# Antibody substitutions against the Tol-pal system-associated acyl-CoA thioesterase

The surface this antibody Fv covers takes in an N-terminal strand, the end of a helix with its following loop, and a helix near the C-terminus. It belongs to the Tol-pal system-associated acyl-CoA thioesterase of Pseudomonadota. All structures and binding outcomes here are computed, and none is measured.

Target sequence: MLEYKLPIRVYIEDTDAGGIVYYVNYLKYFERARTELIRSMGVDKTAVMEDGSVFVVTSASIDYLLPARLDDEIVARATVIDAGGASIVFEQAVSRGDEILARGKVTAALTDGQTGRPKRMPVALRSALKAAVNSSEVTDDR

Starting design: VH: QVQLQESGPGLVKPSQTLSLTCSFSGFSSSVALRGAGWIRQPSGKGLEWLAHILILDGKKYNPSLKSRLTISKDTSKNQVSLKITSVTAADTAVYFCAHVRPGNLGLDYWGQGTLVTVSS VL: DIQMTQSTSSLSASVGDRVTITCRASQSIGIGLNWYQQKPGKAVKLLIYYADNLQSGVPSRFSGSGSGTDYTLTISSLQQEDFATYFCQQDYNQLFTFGQGTKLEIK

Predicted complex (target, then binder):
């Protein structure tokens, strides 16, 4: 399984007039979790590859289930569930303890930083992603 | 069947360089697509992490030992190596290699360990 | 540097007992805490990752809990094969630090 769980404290800058996290900020929490996952694979710079290639979100879906509030201690999760030649599909969630606050899927594609065109992932990265997805425990979808 | 096997010199004299290798087998992919780490345990003591190298070649070293440590991969031999320079008696330990998963999911496979003694 | 402290160096217990082993971090590490089992002559075994996630193939009598600075490993009903030394380890900052270990001896 290829996954990262990022602890986050909700600061006042993340909240709106109602004292809850503004819905757009959940996507920022998702992004931070994906960034740390890539970093944990040995990339010192964020999601920018040595050759200037960048991962760009091509689609995202999110369900907002419960609000996060100022000073909450939450966990943002990113799990790789599929990988293609140029794209990675993440299943993501934000939780507070056992409560799921938000969940969704994000697809990111590697692009050439100069042209913006889709670009195939380096063989090493793609093979590592596929091996990690395929080497998951025999855990049924329950 | 996944296995990691340490290989080392057994005995090293003070001031010399200790070289260790870890051979990977039973993984569906080569060591080039794997993270690996080194941990040591002096007799009757706890575990001390030394270094790891990740699947995209990022390296981290124990800060107290960093100036003496070098970790590397040899993809043609499916091996990960560690060198420790200027050894002393304090470097006498059992040395383990372990597989490092991305996402900080722990060290899921360990070798049996190899004893290295630093003595005159 | 993050220090990991296992205040108890050894425990004695009987088969069937509930056993709790504790670990404390010198600063908050959130859920970045793993547990390992070491037996003489055996490879070290990962038991728990992310504080409370059971590693595949580990018996369900093992469980982890905690967040922040205080963590526990629990064995709900001790078996003969659980005689071992148990280590906690943090990976919050990618500089893996182990606790000193807790040796579990069966009476």
């Amino acid at each position: 399984m290829l996954e990262y769980k990022l602890p986050i404290r909700v600061y006042i800058e993340d909240t709106d007039a109602g004292g809850i996290v503004y819905y757009v900020n959940y996507l920022k929490y998702f992004e931070r979790a994906r960034t740390e996952l890539i970093r944990s694979m040995g990339v010192d710079k964020t999601a920018v590859m040595e050759d200037g290639s960048v991962f760009v979100v091509t689609s995202a879906s999110i369900d907002y289930l419960l609000p996060a509030r100022l000073d909450d201690e939450i966990v943002a999760r990113a799990t790789v569930i599929d990988a293609g030649g140029a794209s990675i599909v993440f299943e993501q969630a934000v939780s507070r303890g056992d409560e799921i606050l938000a969940r969704g899927k994000v697809t990111a594609a590697l692009t050439d930083g100069q042209t913006g065109r889709p670009k195939r992932m380096p063989v090493a990265l793609r093979s590592a992603l596929k091996a990690a997805v395929n080497s998951s425990e025999v855990t049924d979808d329950r | 069947q996944v296995q990691l096997q340490e290989s080392g010199p057994g005995l090293v004299k003070p001031s010399q360089t200790l070289s260790l290798t870890c051979s990977f087998s039973g993984f569906s992919s080569s060591v080039a697509l794997r993270g690996a780490g080194w941990i040591r345990q002096p007799s009757g003591k706890g575990l001390e992490w030394l270094a790891h190298i990740l699947i995209l070649d990022g390296k981290k070293y124990n800060p107290s030992l960093k100036s003496r440590l070098t970790i590397s991969k040899d993809t043609s031999k499916n091996q990960v190596s560690l060198k420790i320079t200027s050894v002393t008696a304090a470097d006498t330990a059992v040395y383990f290699c372990a597989h490092v998963r991305p996402g900080n999911l722990g060290l899921d496979y360990w070798g049996q360990g190899t004893l290295v003694t630093v003595s005159s | 540097d993050i220090q990991m402290t296992q205040s108890t160096s050894s425990l004695s217990a009987s088969v069937g007992d509930r056993v709790t082993i504790t670990c404390r971090a010198s600063q908050s590490i959130g859920i970045g805490l793993n547990w390992y089992q070491q037996k003489p002559g055996k490879a070290v075994k990962l038991l728990i990752y992310y504080a409370d996630n059971l590693q595949s193939g580990v018996p369900s009598r093992f469980s982890g809990s905690g967040s922040g600075t205080d963590y526990t490993l629990t064995i709900s009903s001790l078996q003969q094969e659980d005689f071992a030394t148990y280590f906690c380890q943090q990976d919050y900052n990618q500089l893996f630090t182990f606790g000193q270990g807790t040796k579990l001896e069966i009476k």

Numbering runs sequentially along each chain. Antibody residues are marked heavy or light, and all others are the target's.

At the start, heavy L54, I55 and L56 in CDR-H2 gather around target M41, and this loop makes backbone hydrogen bonds to M41 and G42. CDR-H3 reaches target L2, S40 and M41, while light I31 and Y50 lie along the N-terminal strand. Each mutant is built on the best design so far, called the baseline, and compared with it.

## 1. Heavy R to N at position 101 and P to L at position 102

This mutant is predicted to be a worse binder than the baseline. Heavy R101 has no stable target contact, whereas heavy P102 rests against target L2 and M41. The mutant cannot be placed reliably on the target, and the effects of the two substitutions cannot be separated.

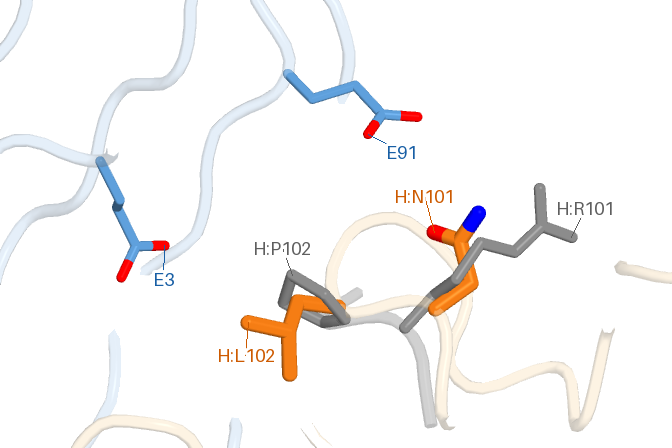
Heavy R to N at position 101 and P to L at position 102 near target E3 and E91, with the old binder laid onto the new pose (old side chains gray, new ones orange, target residues blue). Here and below, any dashes link polar atoms that lie close in one sampled model; the text follows the consensus of the predictions, so the two can differ.

## 2. Heavy L to V at position 105 and light I to L at position 31

Predicted recognition of the target is poorer than in the baseline. Heavy L105 makes no consistent contact, and light I31 sits against target K5 and V75. Both substitutions keep the hydrophobic character but change the shape. The resulting pose is uncertain, and either could be responsible.

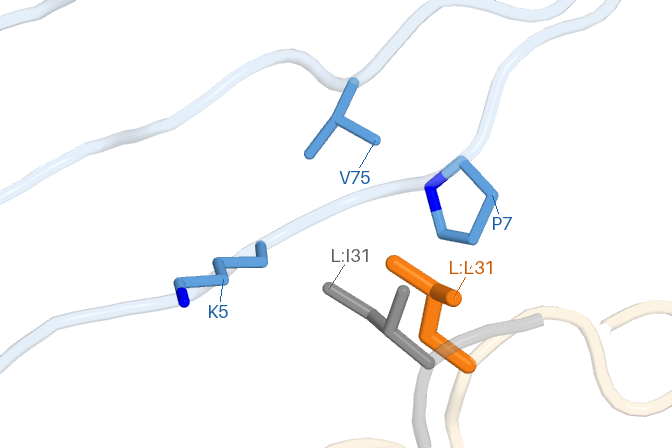
Light I to L at position 31, with target K5, P7 and V75.

## 3. Heavy P to Y at position 102

The mutant binds the target worse, according to the prediction. Proline fits against target L2 and M41, while tyrosine gives no dependable pose. A large aromatic ring may need more room than this part of CDR-H3 has.

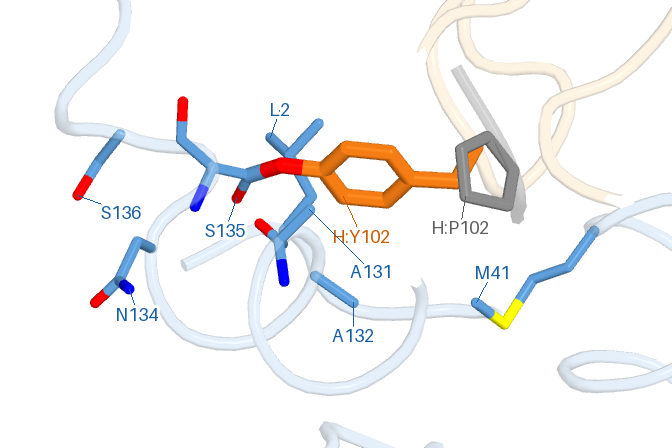
Heavy P to Y at position 102, with target L2, M41, A131 and nearby residues.

## 4. Heavy G to Q at position 103

With this substitution, the antibody is expected to bind the target worse. The backbone of heavy G103 hydrogen-bonds to target S40, and the glutamine mutant has no trustworthy placement. Glycine may allow a close approach that a longer residue obstructs.

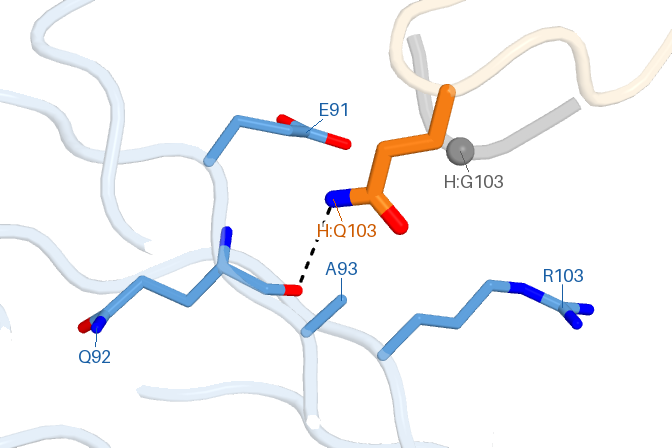
Heavy G to Q at position 103 near target E91, Q92, A93 and R103, with the old binder laid onto the new pose.

## 5. Light G to F at position 32 and N to D at position 53

Under these substitutions, predicted affinity goes up, and both enter the baseline. Light G32 has no lasting contact, but the phenylalanine lies against target Y4 and P7. Light N53 only grazes target K5, whereas aspartate forms a salt bridge with it. Light I31 also gains contact with P7, and heavy L56 loses contact with G42.

An aromatic ring suits tyrosine and proline surfaces, and a carboxylate complements lysine. Either or both could account for the gain.

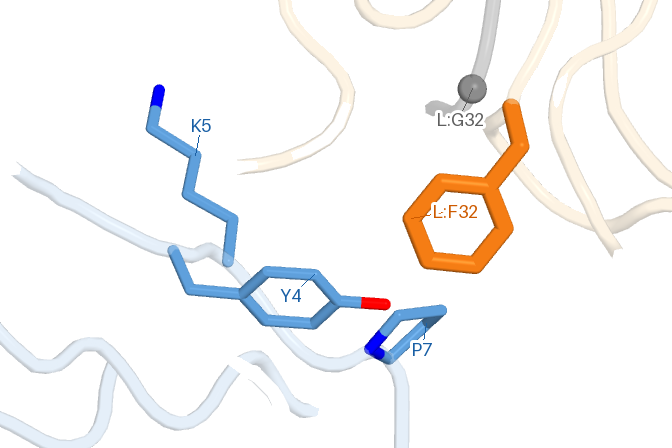
Light G to F at position 32, with target Y4, K5 and P7.

## 6. Heavy S to H at position 28

This mutant is modelled as a far worse binder than the baseline. Heavy S28, in CDR-H1, has no regular partner on the target, and histidine leaves the pose unresolved. The contacts do not explain the loss.

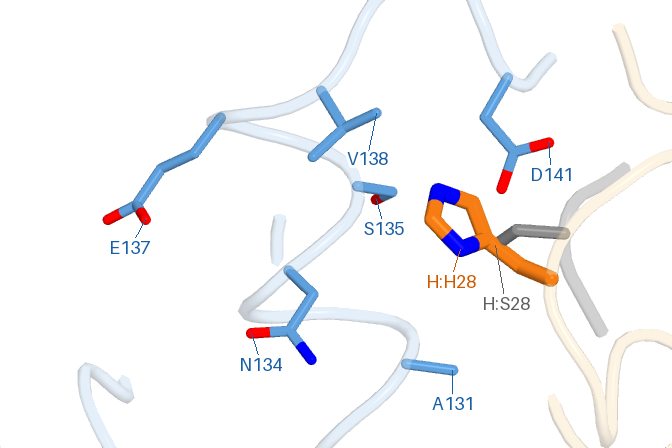
Heavy S to H at position 28, with target N134, S135, E137 and nearby residues.

## 7. Heavy I to V at position 55

Predicted recognition improves over the baseline, and the valine is carried forward. Like isoleucine, it touches target M41 and shares a backbone hydrogen bond with it, but it no longer reaches A128. The shorter side chain may fit more easily, although no new contact accounts for the improvement.

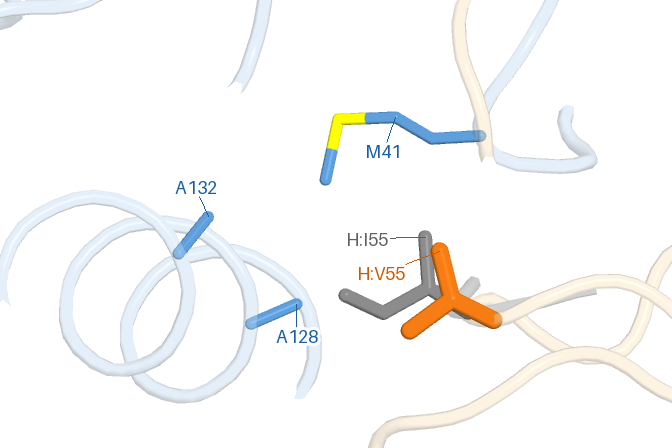
Heavy I to V at position 55, with target M41, A128 and A132.

## 8. Heavy G to H at position 58

In the prediction, this mutant binds the target far worse. Histidine leans on target G42 and D44, but glycine's backbone hydrogen bond to G42 disappears, as does the contact of heavy L54 with M41. Heavy S28 gains a hydrogen bond to target E137, and heavy L56 touches G42 again. These additions apparently cannot make up for the losses.

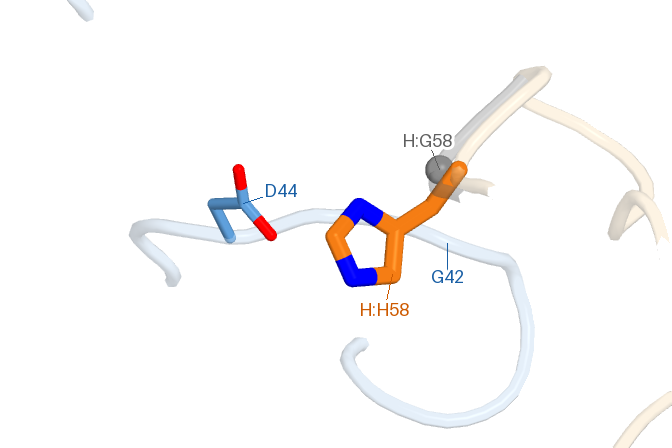
Heavy G to H at position 58, with target G42 and D44.

## 9. Heavy L to I at position 56

If this substitution is made, the antibody is expected to bind far worse. Heavy L56 nestles against target M41 and L125, with a backbone hydrogen bond to M41. Isoleucine yields no reliable pose. It has the same size but branches next to the backbone, which suggests that shape matters here.

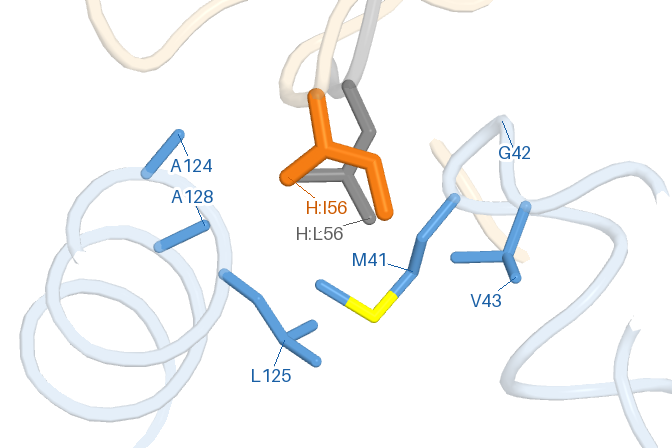
Heavy L to I at position 56, with target M41, V43, L125 and nearby residues.

## 10. Light N to D at position 93

Computed affinity goes down sharply. Neither residue holds a contact with the target from this CDR-L3 position, although heavy V55 loses its contact with target M41. The added charge may act indirectly, but the contacts do not show how.

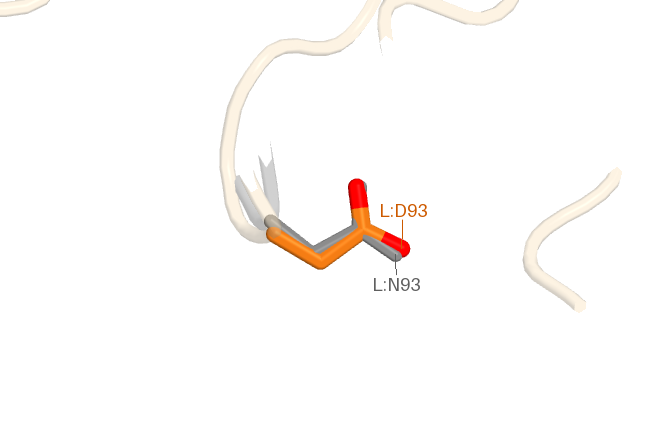
Light N to D at position 93, with no target residue close enough to draw.

## 11. Heavy L to V at position 56

This mutant is predicted to be a much worse binder than the baseline. Leucine reaches target M41 and L125, while the valine mutant cannot be positioned with confidence. Valine is shorter and shares isoleucine's early branch, so both results point to a need for leucine's particular shape.

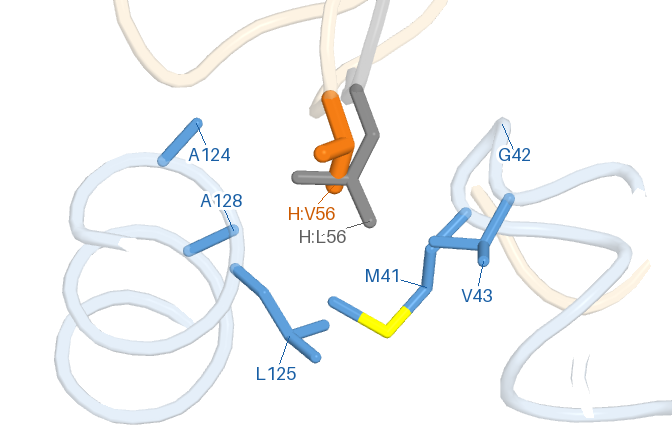
Heavy L to V at position 56, with target M41, V43, L125 and nearby residues.

## 12. Heavy P to S at position 102

Modelled recognition improves over the baseline, and the serine is kept. It sits against target S40, giving up proline's contacts with L2 and M41. Heavy V2 now meets target V138, heavy L33 meets A131 and heavy L56 meets G42, while heavy G103 loses its hydrogen bond to S40. A small residue without proline's rigid ring may let the heavy chain settle more broadly on the target.

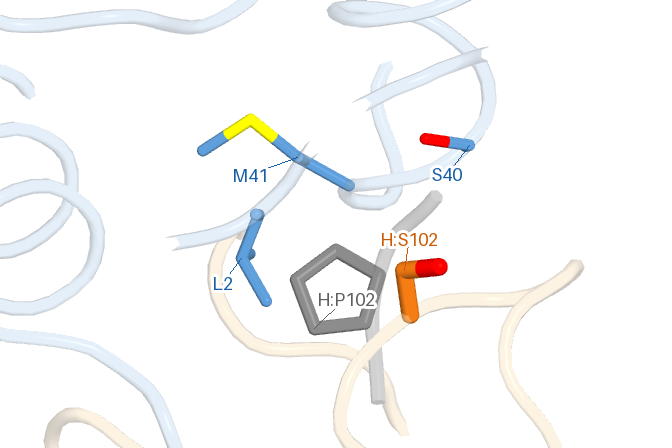
Heavy P to S at position 102, with target L2, S40 and M41.

## 13. Heavy F to W at position 27 and N to F at position 104

The mutant binds the target far worse, as computed. In the baseline, heavy F27 just brushes target T139 and heavy N104 rests on target Y4. Both replacements add bulk and the pose becomes uncertain, but neither can be blamed alone.

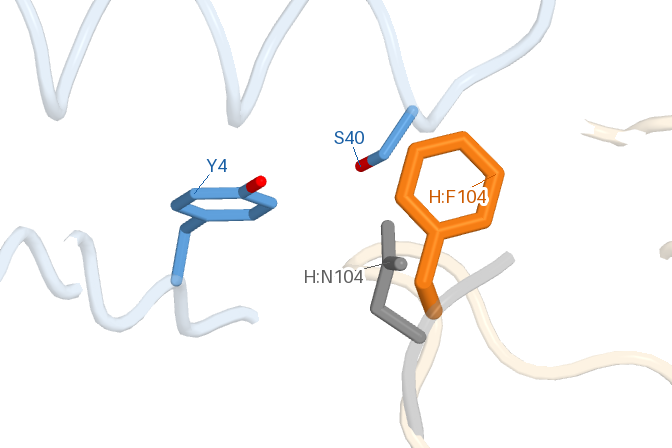
Heavy N to F at position 104, with target Y4 and S40.

## 14. Heavy S to R at position 102

With arginine here, the antibody is expected to bind much worse. Serine's contact with target S40 gives way to glancing contacts with L2, A131 and E137, and the pose shifts. Together with the tyrosine mutant and the double mutant containing leucine, this suggests limited room at this position.

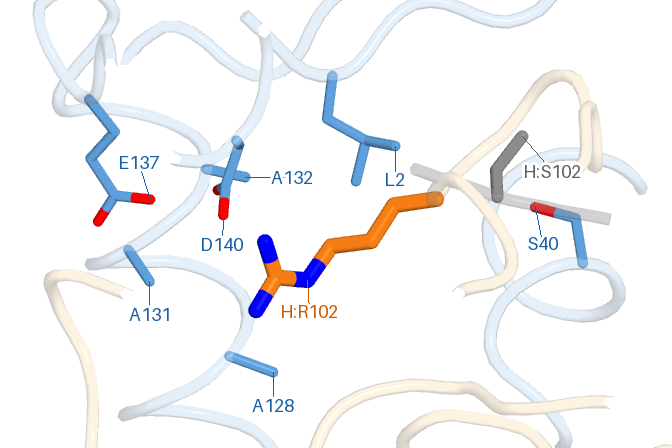
Heavy S to R at position 102, with target L2, S40, A131, E137 and nearby residues.

## 15. Heavy N to G at position 104

Under this substitution, predicted affinity falls steeply. Glycine removes the side chain that lies against target Y4, and no dependable pose emerges. The cause may be the missing contact, a more flexible CDR-H3, or both.

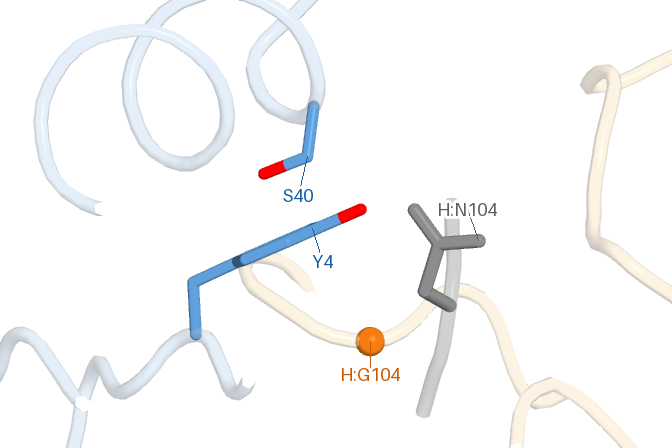
Heavy N to G at position 104, with target Y4 and S40.

## 16. Heavy G to L at position 58

This mutant is modelled as a worse binder than the baseline. Like histidine, leucine touches target G42 and D44 but lacks the backbone hydrogen bond to G42. Heavy L56 loses both its hydrogen bond and its packing with M41, and heavy L33 leaves A131. Heavy V55 gains target A124 and A128, and light Y50 gains Y4. Both replacements of this glycine suggest that a bulky side chain disturbs the backbone pairing of CDR-H2.

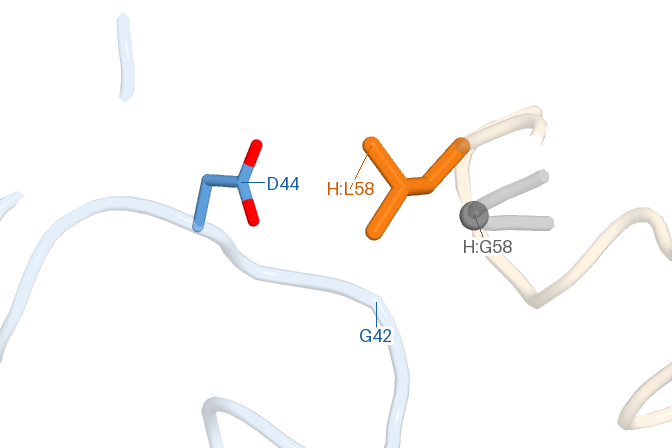
Heavy G to L at position 58, with target G42 and D44.

## The best design and what the predictions favor

The best design is mutant 12, which is predicted to bind far better than the start and has a confidently modelled interface. It carries light G to F at position 32, light N to D at position 53, heavy I to V at position 55 and heavy P to S at position 102.

Final design: VH: QVQLQESGPGLVKPSQTLSLTCSFSGFSSSVALRGAGWIRQPSGKGLEWLAHILVLDGKKYNPSLKSRLTISKDTSKNQVSLKITSVTAADTAVYFCAHVRSGNLGLDYWGQGTLVTVSS VL: DIQMTQSTSSLSASVGDRVTITCRASQSIGIFLNWYQQKPGKAVKLLIYYADDLQSGVPSRFSGSGSGTDYTLTISSLQQEDFATYFCQQDYNQLFTFGQGTKLEIK

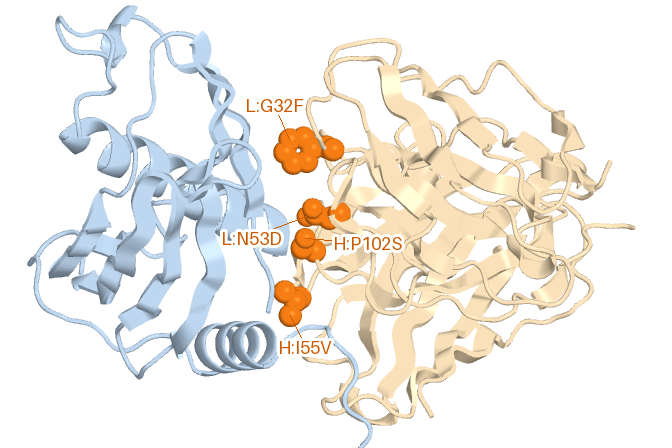
The whole final complex, with the target pale blue, the binder pale orange and the side chains that differ from the start as orange spheres.

Around target M41, the predictions favor hydrophobic packing with close backbone pairing. Heavy L54, V55 and L56 all touch the methionine, and heavy L56 extends to target G42, V43, L125, A128 and L129. Heavy L56 and G58 make backbone hydrogen bonds to target M41 and G42 respectively, and heavy K60 adds a salt bridge to target D44.

Along the N-terminal strand, they favor aromatic light F32 on target Y4 and P7 together with acidic light D53 at target K5, a pair tested only in combination. Light I31 adds packing, and light Y50 hydrogen-bonds to the target backbone.

In CDR-H3, they favor small residues beside target S40: heavy S102 and heavy G103, whose backbone bond to S40 is present again in the final model. Heavy N104 and L105 cover target Y4 and L2. Toward the target's C-terminus, heavy L33 lies on the helix, heavy R34 and R101 meet target S136, and heavy V2 and Y109 meet target V138.

The predictions disfavor bulk at heavy positions 58, 102 and 103, isoleucine or valine at heavy 56, and glycine at heavy 104. They also disfavor histidine at heavy 28 and aspartate at light 93, so a position without a stable target contact is not necessarily free to change.